Interviewer: The target is an N-acetyltransferase domain-containing protein: MTHQFAVLTQPQAETIAYTWHYEGDYSFYNMEADQDDLAEFLDVEQRGQSVFAITSDGELVGFVSVAPTDAETVDIGLGMKPDLTGNGSGRTFVTSILDFVKATYSPHRITLSVAAFNVRAIRVYETCGFKQTGSFQQSTNGSTFAFIQMERQESPQNQPF

The starting minibinder is: MIRSGGRGSTAFGRALRPFMQELAKYPEKYRRELKRRARPHWRRYERKLKRVADSDLDEREKARRRAELWAELHRQIKRAYEEVKREAEQ

A model of the two together, with the target as the first chain:
């Protein structure tokens, strides 16, 4: 299965924001669960050129948001279409994102954060070479949630043995 | 469920995040004001970022330029945050 990446369009943003609904406790990740997140994601100017749609055979299957936080580091936020999760496809999806980021930005380090309750995603990220490096609290909708910061080191070009 | 990121699904949201967390103890209008003051700096950042992407620079130079632009954006947001915080504490 081959993934294609392109800057997220407004219709795609609206599809994600209004139709992607996760089950149970994962409804935390519904865009509509936080009005600030919803407004941010739907604002074409705030999204800019840093959020990419991920398609497979023309079907929108996910997104990745990229921020080059220093000369060596790129921070990512990502999401997979709800009905595609839970089928063992998470590793392939994350690997495709990592390949895209490496090819486009050549970072030495890739970081992400993930809600602490999302142990399934944390496990997938660990199998993809991420390590847990810290934690923080974030308030949303009147509640405070724990997040795990994770990091993956990338091999430098021409690394000596 | 494969989803990452806290509440900041875009790079702009992530640039604002540490300052928004600090402003959470004040009325919501101050977070809205920070976003309003940051927006012109975000526009400039995006415009310059596109120019880097479209340039003849090699990948190492593009990476350095992208990092410089992000650092400048962060400085401008930090200045805006400091102004908003002072107003919130009056």
């Amino acid at each position: 299965m081959t993934h294609q990446f392109a800057v997220l369009t407004q219709p795609q943003a609206e599809t994600i924001a209004y139709t992607w609904h996760y089950e149970g406790d994962y409804s935390f990740y519904n865009m509509e669960a936080d009005q600030d997140d919803l407004a941010e994601f739907l604002d074409v100017e705030q999204r800019g050129q840093s959020v990419f749609a991920i398609t497979s055979d023309g079907e929108l299957v996910g997104f990745v948001s990229v921020a080059p936080t220093d000369a060596e580091t790129v921070d990512i936020g990502l999401g997979m279409k709800p009905d595609l999760t839970g089928n063992g496809s998470g590793r392939t999806f994350v690997t495709s994102i990592l390949d895209f980021v490496k090819a486009t930005y050549s970072p030495h380090r890739i970081t992400l954060s993930v809600a602490a309750f999302n142990v399934r995603a944390i496990r997938v990220y660990e199998t993809c070479g991420f390590k847990q490096t810290g934690s923080f609290q974030q308030s949303t909708n009147g509640s405070t949630f724990a997040f795990i910061q994770m990091e993956r080191q990338e091999s430098p070009q021409n690394q000596p043995f | 469920m494969i989803r990452s990121g806290g509440r900041g699904s875009t790079a702009f949201g992530r640039a604002l995040r540490p300052f928004m967390q600090e402003l959470a103890k004040y009325p919501e209008k101050y977070r809205r004001e920070l976003k309003r003051r940051a927006r012109p700096h975000w526009r400039r950042y995006e415009r310059k970022l596109k120019r880097v992407a479209d340039s003849d620079l090699d990948e190492r130079e593009k990476a350095r330029r992208r990092a410089e632009l992000w650092a400048e954006l962060h400085r401008q947001i930090k200045r805006a945050y400091e102004e908003v915080k002072r107003e919130a504490e009056q």

Designer: All structures and outcomes here come from computation, not from measurement.

Interviewer: The first round puts glutamate in place of the binder's Arg7 and aspartate in place of Ala67. What happens?

Designer: Arg7 rests against target Thr140, and Ala67 against target Asp70 and Ala71. Computed binding drops sharply, and the binder can no longer be placed reliably. The new acids may be repelled by acidic target residues, but neither swap can be blamed alone.

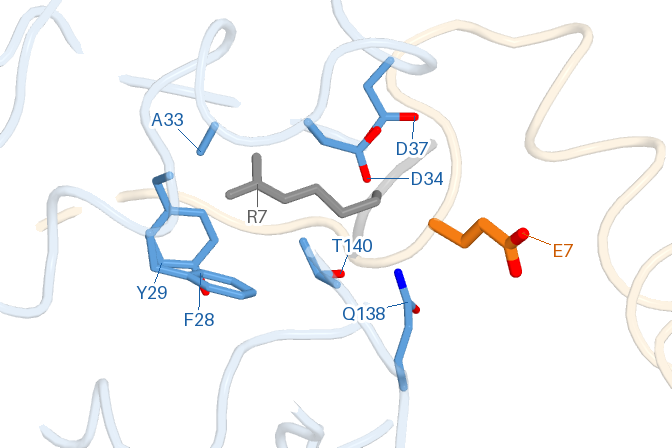
Glutamate (orange) in place of Arg7 (gray), with target residues including Asp34 and Thr140 in blue. Here and below, any dashes link polar atoms that lie close in one sampled model; the discussion ignores those that don't recur across predictions.

Interviewer: Back on the starting design, what about phenylalanine in place of both Ile2 and Arg3?

Designer: Ile2 sits among target Met80, Gly90, Phe93, Ala121 and Val124, while Arg3 hydrogen-bonds to target Tyr29, Leu78 and Tyr125. The modelled interface holds level. One ring stays by Met80 and the other meets target Tyr22, Tyr29 and Phe63, so packing may offset their lost hydrogen bonds.

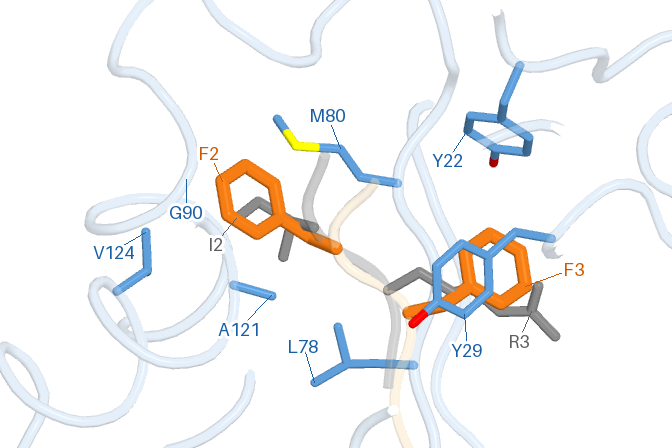
Phenylalanine in place of Ile2 and Arg3, near target Tyr22, Tyr29 and Met80.

Interviewer: And valine in place of Ile2?

Designer: Besides its packing, Ile2 pairs backbones with target Met80. Computed binding hardly moves. Valine retains that bond and exchanges target Ala121 and Val124 for Tyr125, apparently an even trade.

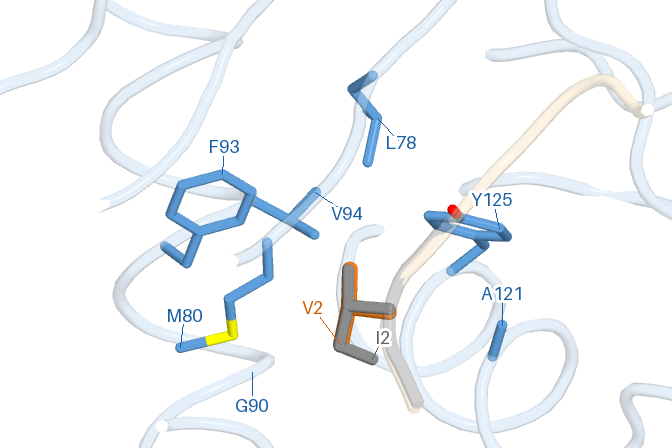
Valine in place of Ile2, near target Met80, Phe93 and Tyr125.

Interviewer: What about serine in place of Arg66, in the third helix?

Designer: Arg66 lies against target Pro68 and Tyr105, bonding to the latter's backbone. The modelled interface deteriorates. Serine only grazes Pro68 and is probably too short to do the same job. Binder Thr10 and Gly13 also lose hydrogen bonds to target Glu40.

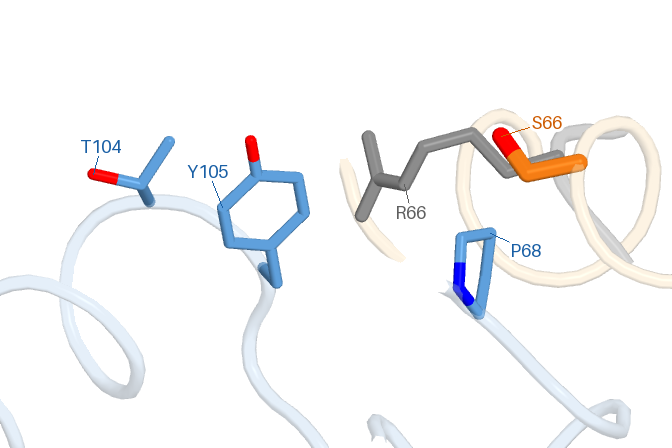
Serine in place of Arg66, near target Pro68 and Tyr105.

Interviewer: Leucine in place of Ile2?

Designer: Isoleucine occupies the hydrophobic pocket around target Met80 and Phe93. Predicted binding is much the same. Leucine adds target Val94 and Tyr125, so extra contact here seems to bring little.

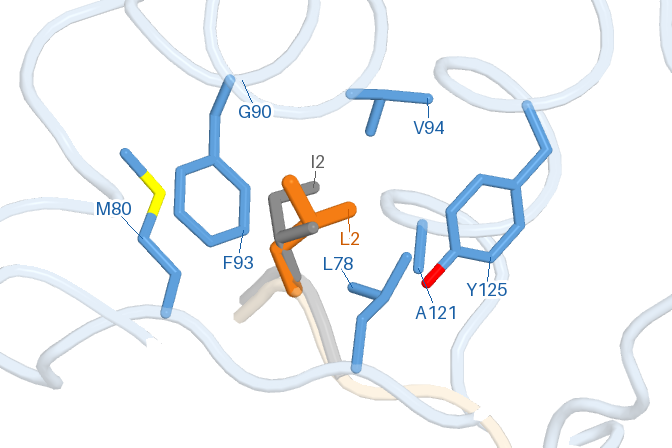
Leucine in place of Ile2, near target Met80, Val94 and Tyr125.

Interviewer: How does lysine in place of Ser4 fare?

Designer: This loop serine hydrogen-bonds to target Leu78 and Tyr125. Computed binding stays level. The pose shifts, with lysine forming a salt bridge to target Asp37 and a hydrogen bond to Asn141, while binder Ile2 leaves target Met80. Gains and losses may cancel.

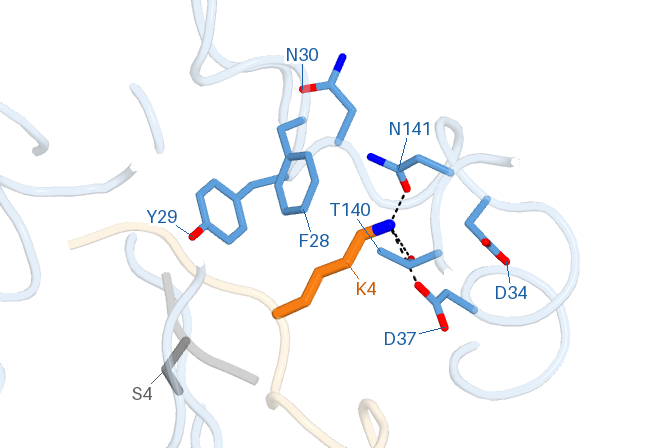
Lysine in place of Ser4, with the old binder overlaid on the new pose, near target Asp37 and Asn141.

Interviewer: And leucine in place of Gln21, in the first helix?

Designer: Gln21 bonds to the backbone of target Gln137. The modelled interface is neither better nor worse. Leucine leans on target Gln138 instead, suggesting that the bond is dispensable.

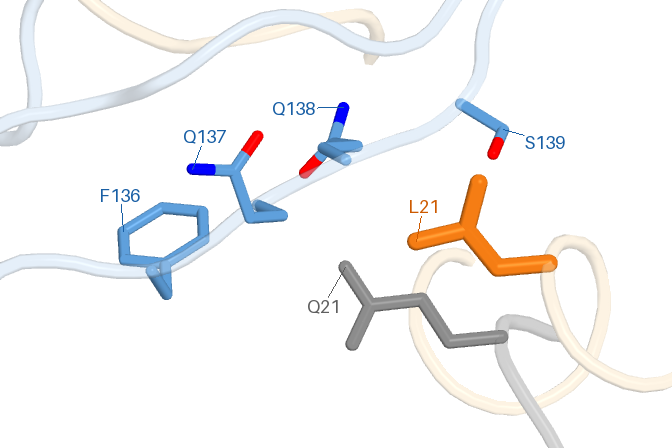
Leucine in place of Gln21, near target Gln137 and Gln138.

Interviewer: Glutamine in place of Met1?

Designer: Met1 nestles against target Tyr22, Tyr26 and Tyr29. There is little change in computed binding. Glutamine only skims target Thr85, Asn118 and Ala121, but binder Arg3 picks up Tyr22, perhaps compensating.

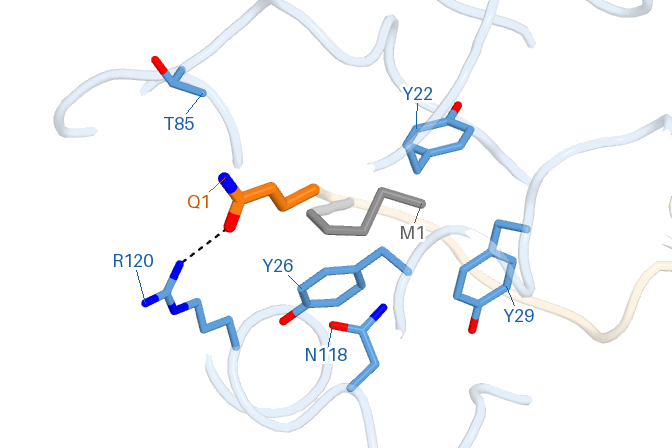
Glutamine in place of Met1, near target Tyr22, Tyr26 and Tyr29.

Interviewer: What about glutamine in place of Glu46, in the second helix?

Designer: Glu46 touches target Gly48 and bonds to the backbone of Gln49. The modelled interface improves, making this the best design so far. Glutamine keeps both contacts and adds a hydrogen bond to target Ser50. Its neutral amide can both donate and accept hydrogen bonds, which may suit this site better than an acid.

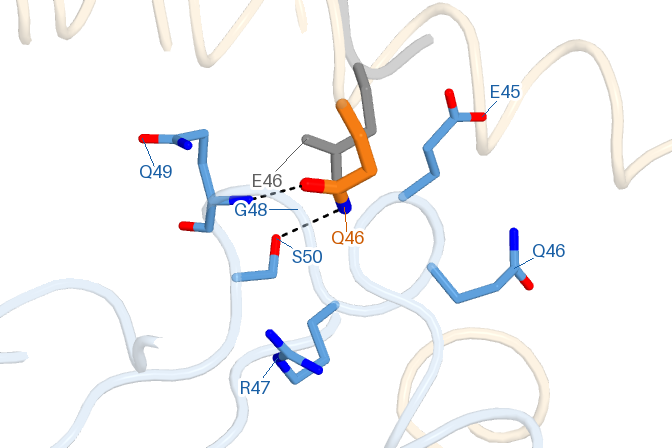
Glutamine in place of Glu46, near target Gly48, Gln49 and Ser50.

Interviewer: With that carried forward, what does proline in place of Arg7 do?

Designer: Here Arg7 contacts target Phe28, Asp34, Thr140 and Phe145. The swap is predicted to boost binding and is kept. Proline retains all but Phe145, and its backbone bonds to target Gln138. Its ring may steady the loop in a shape that fits.

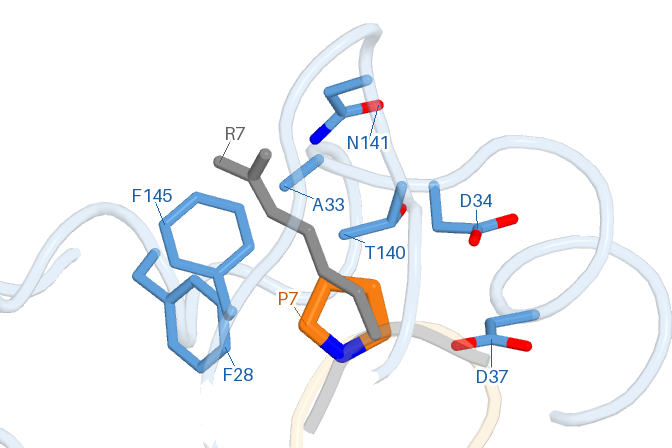
Proline in place of Arg7, near target Phe28, Asp34 and Thr140.

Interviewer: Next door, valine in place of Gly6?

Designer: Gly6 brushes target Phe28, Tyr29, Asp37 and Phe147. Computed binding goes down steeply, so glycine stays. Valine presses on target Gln138, Thr140 and Phe147, while binder Pro7 and Thr10 lose target Asp34 and Asp37, respectively. The loop probably needs glycine's small size or backbone freedom.

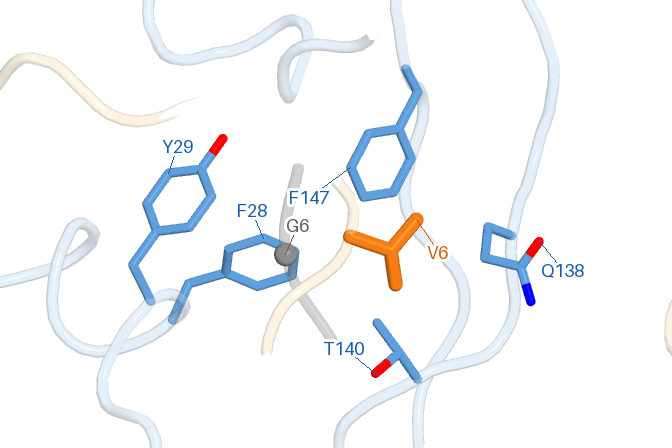
Valine in place of Gly6, near target Gln138, Thr140 and Phe147.

Interviewer: Arginine in place of Gln21?

Designer: In the best design so far, Gln21 only grazes target Phe136. Predicted binding is essentially unchanged. Arginine makes the same faint contact, so this position looks peripheral.

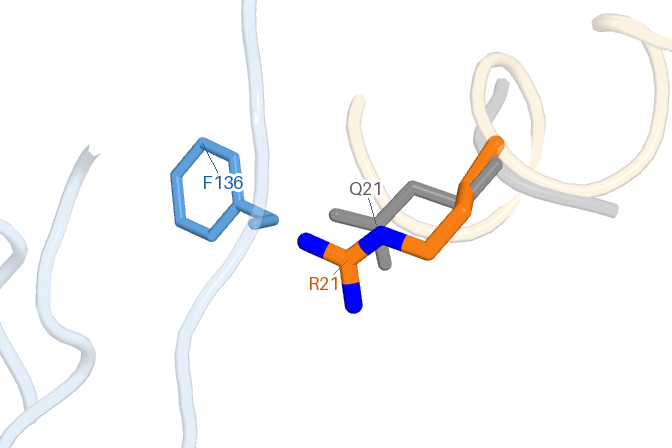
Arginine in place of Gln21, near target Phe136.

Interviewer: And methionine in place of Arg3?

Designer: Arg3 now lies along target Tyr22, Tyr29 and Gly79, bonding to Tyr29's backbone. The modelled interface holds steady. Methionine loses that bond but preserves the packing, which, as with phenylalanine, suggests that charge is optional here.

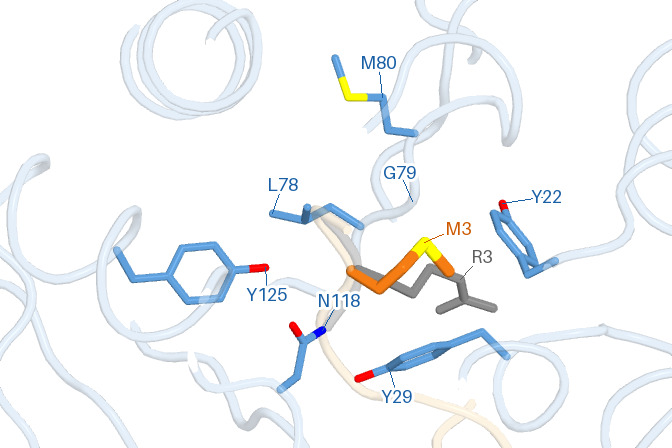
Methionine in place of Arg3, near target Tyr22, Tyr29 and Gly79.

Interviewer: What about asparagine in place of Ala63, in the third helix?

Designer: Ala63 just reaches target Thr104. Computed binding barely shifts. Asparagine skirts target Ala103 through Ser106, seemingly too loosely to matter.

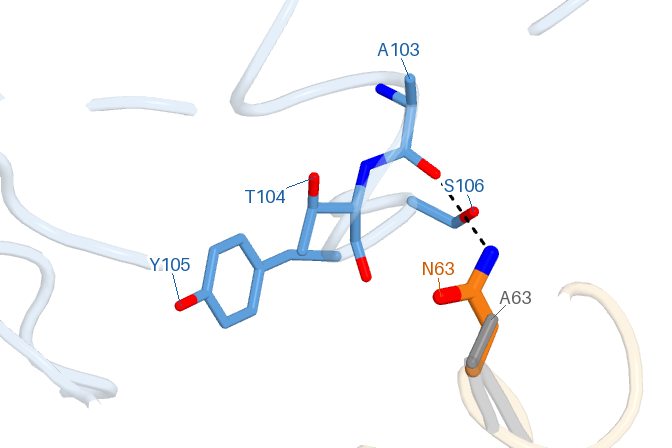
Asparagine in place of Ala63, near target Ala103 through Ser106.

Interviewer: How about a round with alanine in place of Arg43 and serine in place of the binder's Gln46?

Designer: Arg43 forms salt bridges with target Asp43 and Glu45, and binder Gln46 bonds to target Gln49 and Ser50. The pair is predicted to diminish binding greatly and is dropped. Alanine makes no lasting contact, and serine only faint ones. Both seem too short, though their shares of the loss cannot be separated.

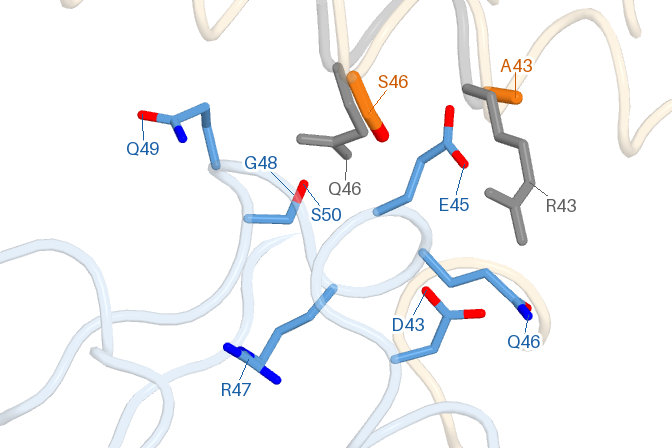
Alanine in place of Arg43 and serine in place of binder Gln46, near target Asp43, Glu45 and Ser50.

Interviewer: And leucine in place of Arg14, with glycine in place of Trp70?

Designer: Arg14, in the first helix, bonds to target Ser65 and forms a salt bridge with Asp75. Trp70, in the third, covers a target patch including Pro68, Val74 and Tyr105. Computed binding goes up, and both swaps are kept. Leucine settles against target Ser65 and Ile76, binder Arg17 takes over the Asp75 bridge, and glycine scarcely reaches Pro68. The handover may help, but the contacts do not fully explain the gain, and neither swap can claim it alone.

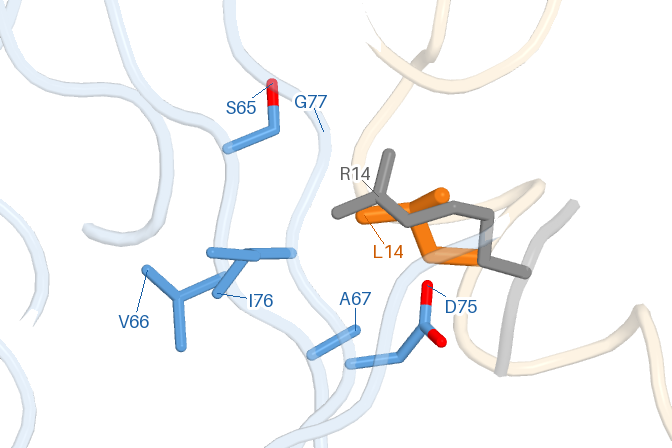
Leucine in place of Arg14, near target Ser65, Asp75 and Ile76.

Interviewer: Alanine in place of Ile2?

Designer: Ile2 still fills the pocket by target Met80. The modelled interface fares about the same, and isoleucine stays. Alanine touches only target Met80 and Phe93 but keeps the backbone bond. Side-chain size apparently matters little here.

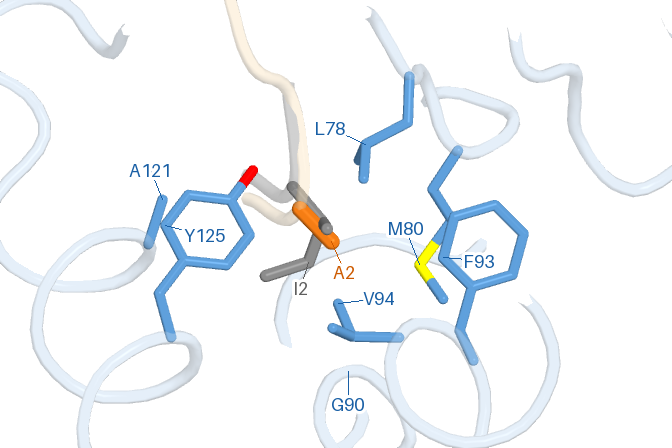
Alanine in place of Ile2, near target Met80 and Phe93.

Interviewer: Which design comes out best overall?

Designer: The one carrying Pro7, Leu14, Gln46 and Gly70, with predicted binding far above the start and a confidently modelled interface: MIRSGGPGSTAFGLALRPFMQELAKYPEKYRRELKRRARPHWRRYQRKLKRVADSDLDEREKARRRAELGAELHRQIKRAYEEVKREAEQ

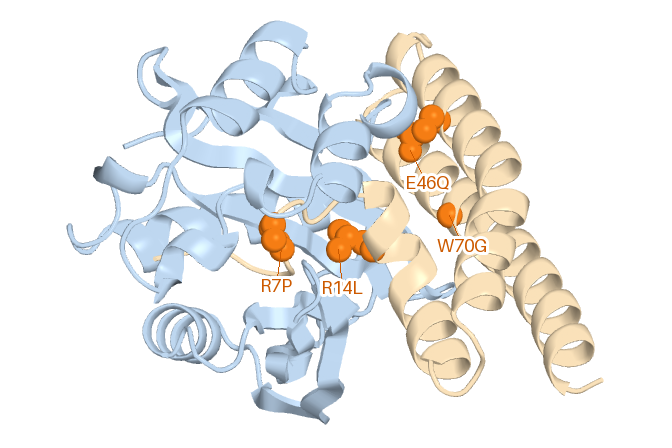
The final complex, with the target pale blue, the binder pale orange and the changed side chains as orange spheres.

Interviewer: What does this target want from a binder?

Designer: The predictions favor an N-terminal loop whose positions 2, 4 and 5 pair backbones with target Met80, Leu78 and Ser113. Side chains at the first four positions can vary, with nonpolar residues of several sizes accepted at 2. Glycine is favored at 6 and proline at 7.

On the binder's helices, they favor long polar side chains: Arg43 facing target Asp43 and Glu45, Gln46 reaching target Gln49 and Ser50, and Arg66 beside target Tyr105. Leu14 and Gly70 are supported only as a pair. They argue against valine at 6, shortening 66, shortening 43 and 46 together, and placing acids at both 7 and 67.